# Fitting a helical minibinder to the strands and loops of ThiS

The target is the sulfur carrier protein ThiS from Bacteroidales, and its binding site poses a problem of mixed chemistry. Its strands carry alanine, valine and isoleucine, while the neighboring loops offer polar side chains, a methionine and the exposed backbone of glycines. A binder has to cover nonpolar surface while compensating the polar groups it takes away from water.

Target sequence: MNIKINNKTTETFASDLRELAKELGLPERGVAMALGGQMVQRDAWAATSLRDGDSVIIIKAVCGG

Starting minibinder, 80 residues: SEEAAEEFARQLAEFAKQFLARNGLPPNSPAAIKRMVKEISRVLRNEFGMSDKEIVDILTRAMPEERDLIREAAEKVFNQ

Every structure and outcome here is a computed prediction, with no measurement behind it.

The starting binder meets ThiS with two helices. From helix 1, F8, Q11 and L12 gather around target I59, and F15 rests on target A34 and M39. From helix 2, F48 spans target G30 to A32 and I59 to A61, V43 touches target M39, and E47 forms a salt bridge with target R42. Each variant is made from, and compared with, the best design so far, called the reference.

## R to L at position 22 and R to D at position 42

This pair of substitutions is worth a look, because it is predicted to impair binding. In helix 1, binder R22 lies against target G37 and Q38 and hydrogen bonds to Q38, whereas leucine only grazes that loop. In helix 2, binder R42 brushes target Q41, and aspartate makes no lasting contact. The lost hydrogen bond is a plausible cause, but the two effects cannot be separated.

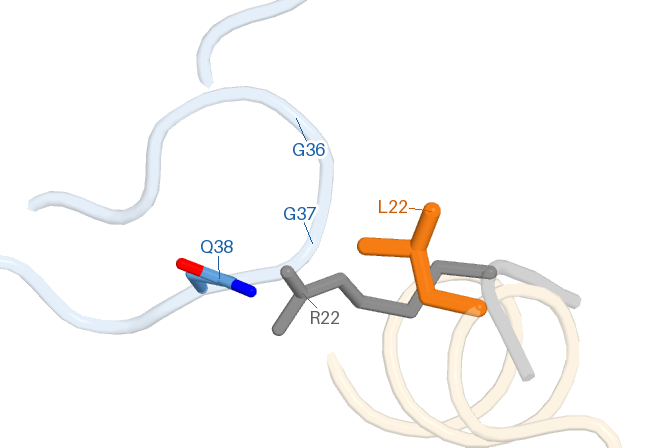
R to L at position 22 beside target G36, G37 and Q38, with the old side chain gray, the new one orange and target residues blue. In every panel, a dashed line is a polar contact in that particular model; the description keeps to bonds found in a majority of the models.

## E to L at position 14

In a word, the prediction for this substitution is "better". Glutamate in helix 1 lies against target N7 and I57, while leucine keeps I57 and trades N7 for N6. A nonpolar side chain probably suits the isoleucine better, since it covers it without pulling a charge out of water. L14 enters the reference.

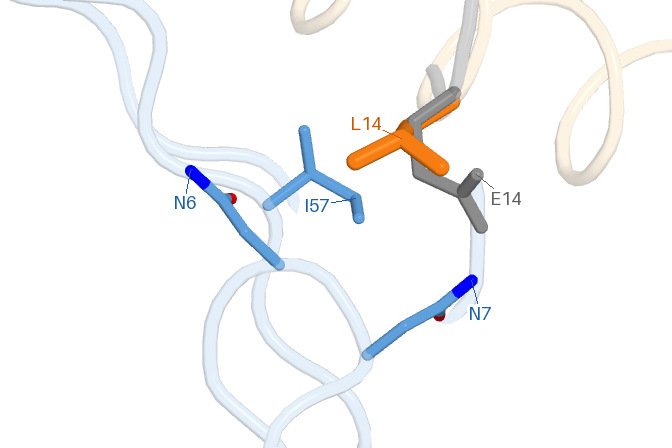
E to L at position 14, with target N6, N7 and I57.

## L to V at position 12 and Q to E at position 18

The computed verdict on this helix 1 variant is an improved binder. Valine keeps leucine's contact with target I59. Glutamate retains the hydrogen bond to target S55, gives up target I57 and a bond to the G37 backbone, and settles against G36 and G37. Binder R22 also shifts from target G37 to G36. Either substitution could supply the gain, and both are carried forward.

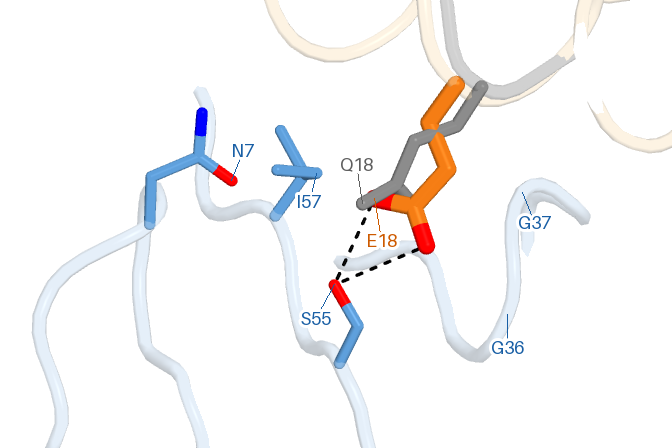
Q to E at position 18, with target G36, G37, S55 and I57.

## K to Q at position 53

Our calculations indicate that this substitution is roughly neutral toward complex formation. Position 53 sits in helix 3, where neither side chain stays in touch with the target. The reference keeps its lysine.

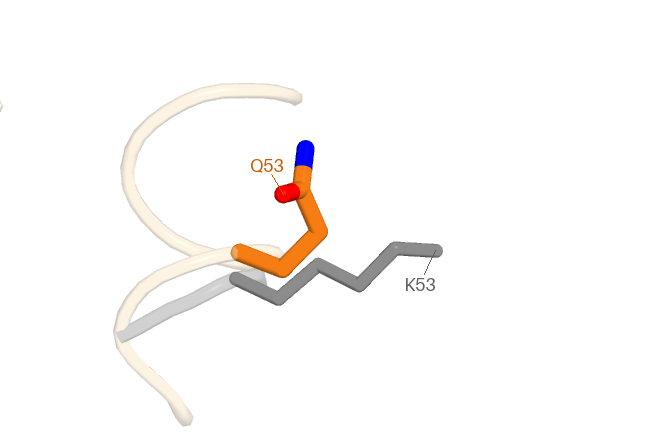
K to Q at position 53, with no target residue near enough to draw.

## E to N at position 18

This substitution deserves a look, because it weakens modelled binding. Asparagine keeps the hydrogen bond to target S55, adds one to the G37 backbone and touches I57, but leaves G36. The added bond does not translate into an advantage. Glutamate's charge or longer reach may matter more, and E18 stays.

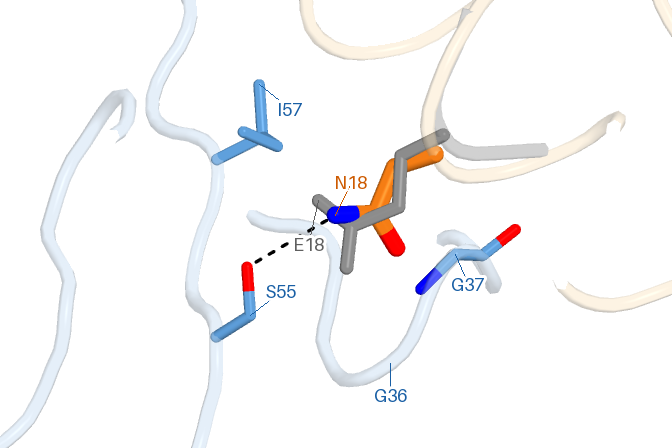
E to N at position 18, with target G36, G37, S55 and I57.

## F to W at position 15

Summed up in a word, the predicted result is "worse". Phenylalanine sits on target A34 and M39. Tryptophan loses A34, spreads over target G37, M39, I57 and I59, and hydrogen bonds to the G37 backbone. Binder E18 and R22 gain bonds to the target backbone, while binder E39 comes off target M39. The larger ring may fit poorly over the alanine and force its neighbors to adjust.

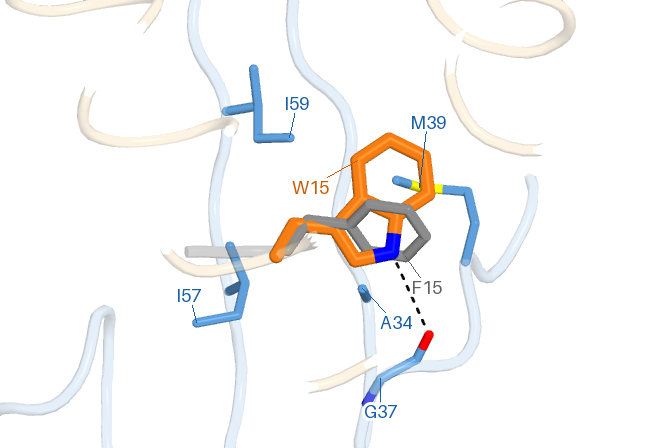
F to W at position 15, with target A34, G37, M39, I57 and I59.

## D to E at position 68

For this variant, the predicted verdict is an equivalent binder. The substitution lengthens an acidic side chain in helix 4, and neither version engages the target. D68 is retained.

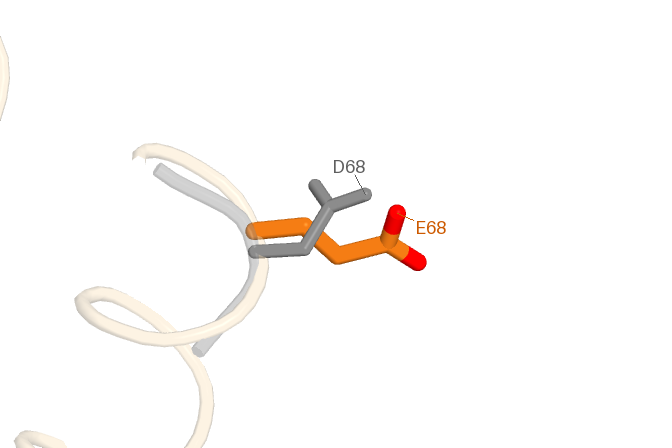
D to E at position 68, with no target residue close enough to show.

## Q to E at position 11 and F to L at position 15

Our calculations indicate that these substitutions strongly disfavor complex formation. Glutamate preserves glutamine's contact with target I59 and its hydrogen bond to the K60 backbone. Leucine keeps target M39 but exchanges A34 for I59, and binder E39 no longer rests on M39. Losing the ring could be costly, as could placing a charge beside I59, and this variant does not distinguish them.

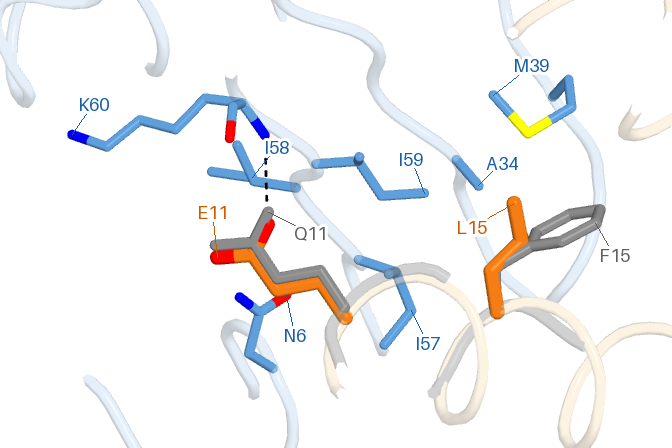
Q to E at position 11 and F to L at position 15, with target A34, M39, I59 and K60.

## L to I at position 14 and E to F at position 47

This pair merits attention, because it is expected to impair binding severely. Isoleucine touches target N6 and I57, as leucine does. In helix 2, phenylalanine replaces the salt bridge to target R42 with packing against target A32, M39 and Q41. Elsewhere, binder V12 loses target I59 and binder E39 loses target M39. The missing charge pair is a likely contributor, although isoleucine's branching near the backbone also suits a helix less well.

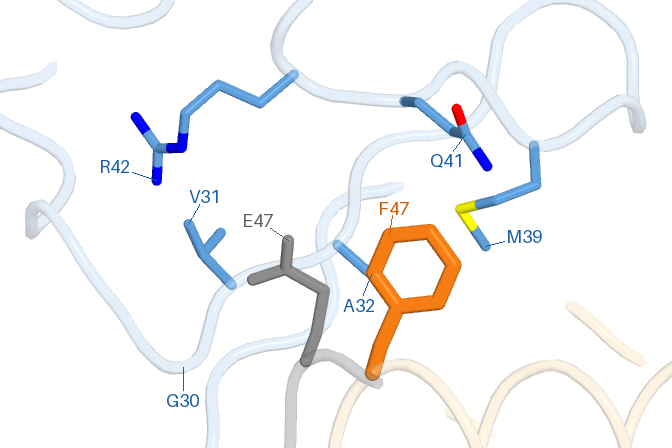
E to F at position 47, with target A32, M39, Q41 and R42.

## Q to V at position 11

One word covers the prediction here: "worse". Valine still touches target I59 and adds N6, but its side chain cannot make glutamine's hydrogen bond to the target K60 backbone. This suggests that the position benefits from a polar tip long enough to reach the strand. Q11 stays.

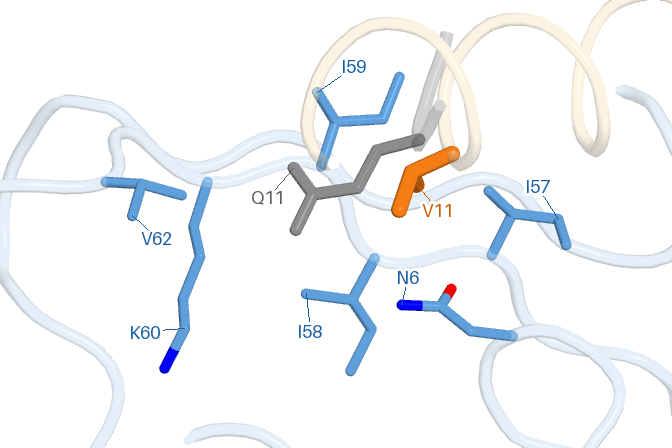
Q to V at position 11, with target N6, I59 and K60.

## E to R at position 39

The modelled verdict on this charge reversal is an equivalent binder. In the reference, E39 of helix 2 rests on target M39 and hydrogen bonds to its backbone. Arginine makes no persistent contact, so those interactions appear dispensable, or their loss is offset in some unseen way. The reference is unchanged.

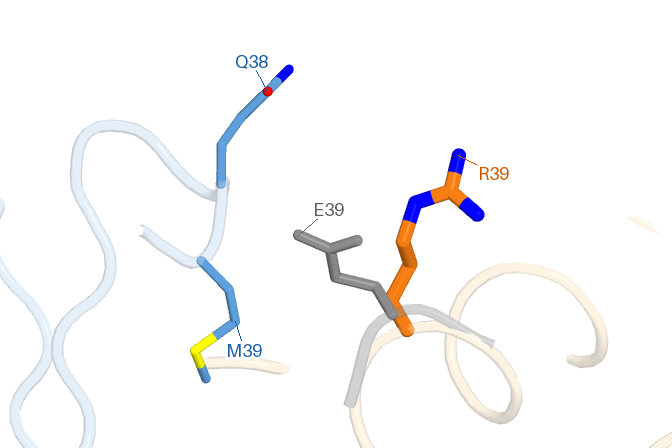
E to R at binder position 39, with target Q38 and M39.

## N to R at position 23

Our calculations indicate that this substitution favors complex formation. Asparagine in helix 1 has no stable contact with the target, whereas arginine hydrogen bonds to the backbone of target G37. Glycine leaves its backbone accessible, and a long hydrogen bond donor can probably cross a gap that asparagine cannot. R23 joins V12, L14 and E18 in the reference.

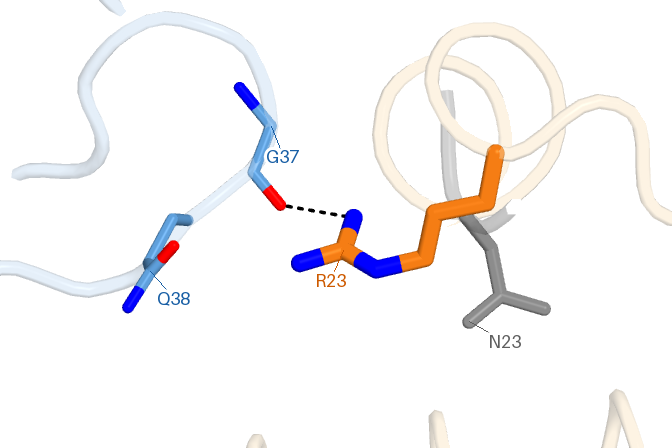
N to R at position 23, with target G37 and Q38.

## K to T at position 34

This substitution is worth noting, because it leaves predicted binding about where it is. Although helix 2 contributes to the interface, neither lysine nor threonine at this position holds a contact with ThiS. Binder K34 is kept.

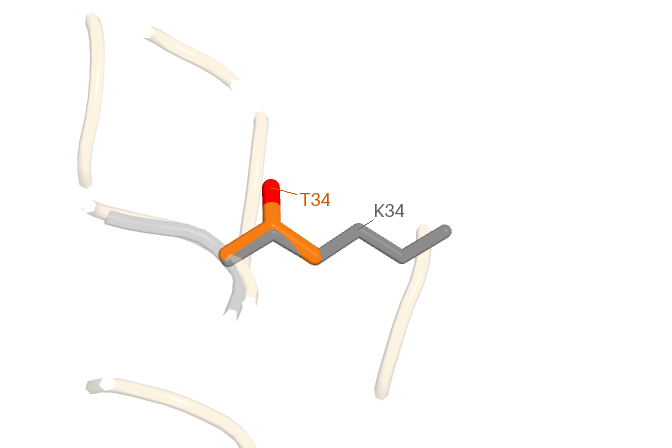
K to T at position 34, with no target residue within drawing range.

## F to H at position 15

If one word must sum up this prediction, it is "neutral". Histidine preserves the contacts with target A34 and M39 and adds G37 and I57, while binder R23 gains a hydrogen bond to target Q38. A flat ring of roughly similar size seems able to stand in for phenylalanine, even when it is more polar. With no clear gain, the reference keeps F15.

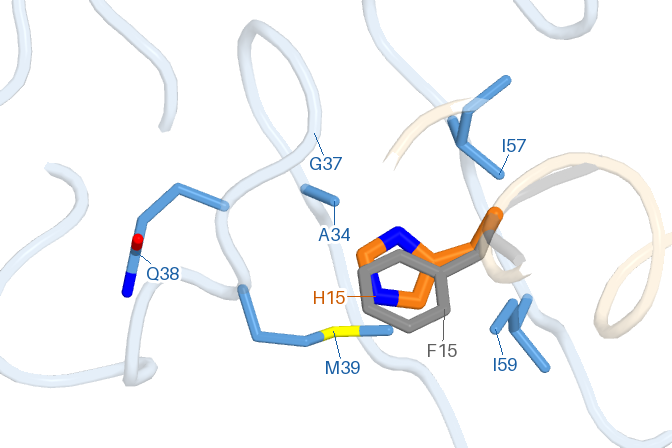
F to H at position 15, with target A34, G37, M39 and I57.

## V to I at position 12 and F to L at position 19

The computed verdict on this helix 1 variant is a greatly impaired binder. Isoleucine meets target I59 just as valine does, and position 19 only skims target G37 with either side chain. Binder E39 loses its hold on target M39, but that loss is tolerated in the arginine variant at position 39. The contacts therefore do not explain so large a drop.

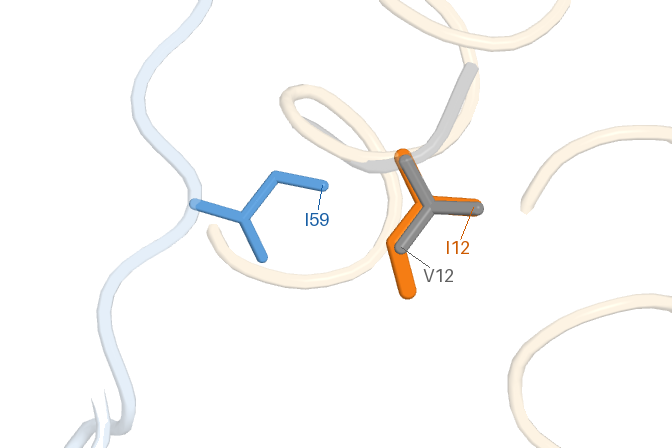
V to I at position 12, with target I59.

## F to E at position 15

By our calculations, this substitution strongly disfavors complex formation. The variant cannot be placed reliably on the target, so its new contacts are unknown. Phenylalanine covers the nonpolar target residues A34 and M39, and a carboxylate there would presumably shed water with little in return.

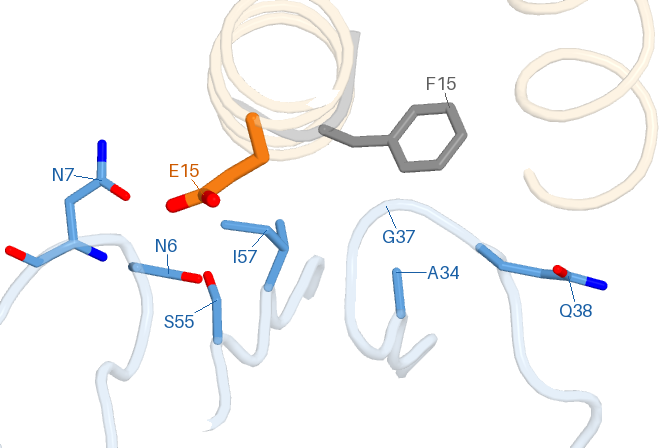
F to E at position 15, with the variant laid onto the earlier design's pose near target A34, G37, Q38 and I57.

## E to N at position 18, alongside R23

This substitution is worth a second look, because it is predicted to impair binding with R23 present too. Asparagine again hydrogen bonds to target S55 and the G37 backbone and touches I57, while glutamate's packing along G36 and G37 is lost. The agreement between the two backgrounds supports a preference for the longer, charged side chain.

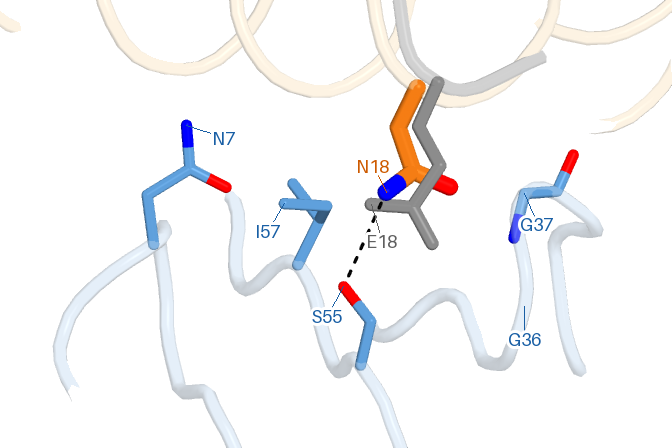
E to N at position 18, with target N7, G36, G37, S55 and I57.

## F to N at position 15

This prediction takes two words: "much worse". No dependable bound arrangement emerges to compare with phenylalanine's seat on target A34 and M39. Asparagine is uncharged, so charge alone cannot account for the losses at this position. Since polar histidine is tolerated, the missing ring is the likelier explanation.

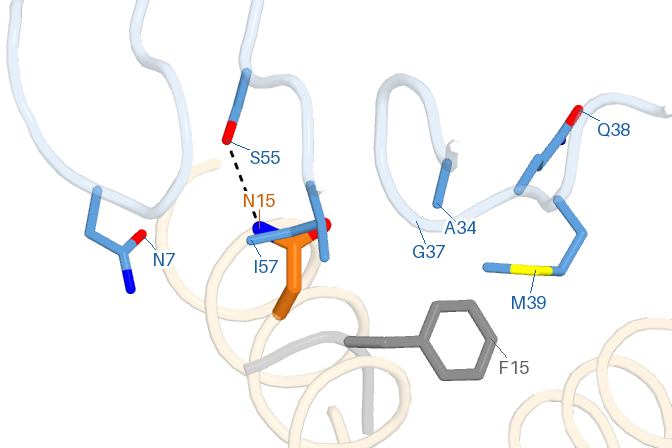
F to N at position 15, with target A34, G37, M39 and I57.

## I to Y at position 40

The predicted verdict for this variant is a severely impaired binder. Isoleucine in helix 2 lies just within reach of target M39 and I59. Tyrosine presses against both, and binder F15 picks up target G37. These added contacts do not explain the loss, though a bulky ring with a hydroxyl may crowd the interface or disturb the binder's own packing. I40 stays.

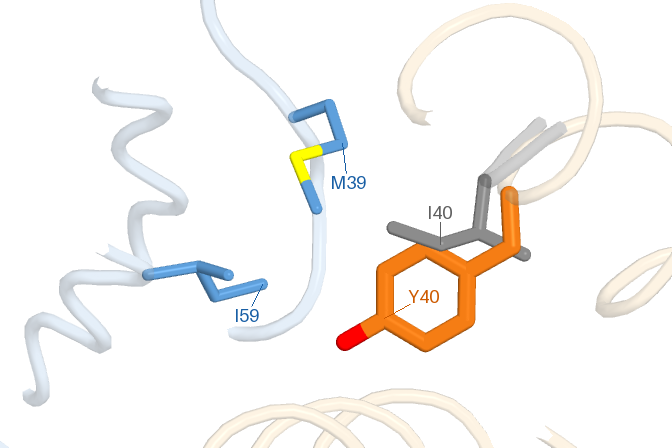
I to Y at position 40, with target M39 and I59.

## The design with V12, L14, E18 and R23

The best design overall carries L to V at position 12, E to L at position 14, Q to E at position 18 and N to R at position 23. It is predicted to bind far better than the starting design, and its interface is modelled with confidence.

Final sequence: SEEAAEEFARQVALFAKEFLARRGLPPNSPAAIKRMVKEISRVLRNEFGMSDKEIVDILTRAMPEERDLIREAAEKVFNQ

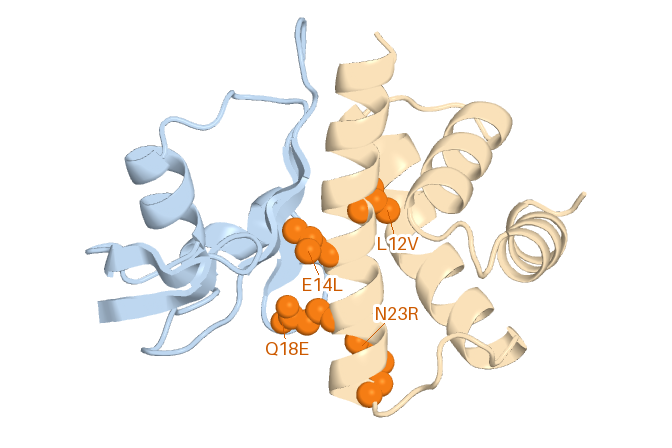
The whole final complex, with the target pale blue, the binder pale orange and side chains that differ from the start as orange spheres.

## What ThiS wants from a binder

The predictions favor a largely nonpolar center over the target's strands. Binder F8, V12 and F48 surround target I59, with A4 on target V62 and V43 on target M39, although of these only position 12 is varied. Position 14 does better with leucine than glutamate beside target I57. Position 15 appears to need a moderately sized aromatic ring over target A34 and M39, either phenylalanine or histidine.

Around that center, the predictions favor polar side chains with reach: Q11 to the target K60 backbone, E18 to target S55, and R23 to the target G37 backbone. The salt bridge from binder E47 to target R42 is probably worth keeping, as are binder F19 and R22, but the evidence for each comes from paired substitutions.

The models discourage tryptophan, glutamate or asparagine at position 15, tyrosine at 40, valine at 11 and asparagine at 18. Substitutions away from the target, at binder positions 34, 53 and 68, make little difference. Extra contacts alone do not ensure better predicted binding, which seems to depend more on how each side chain's size and chemistry suit the patch it faces.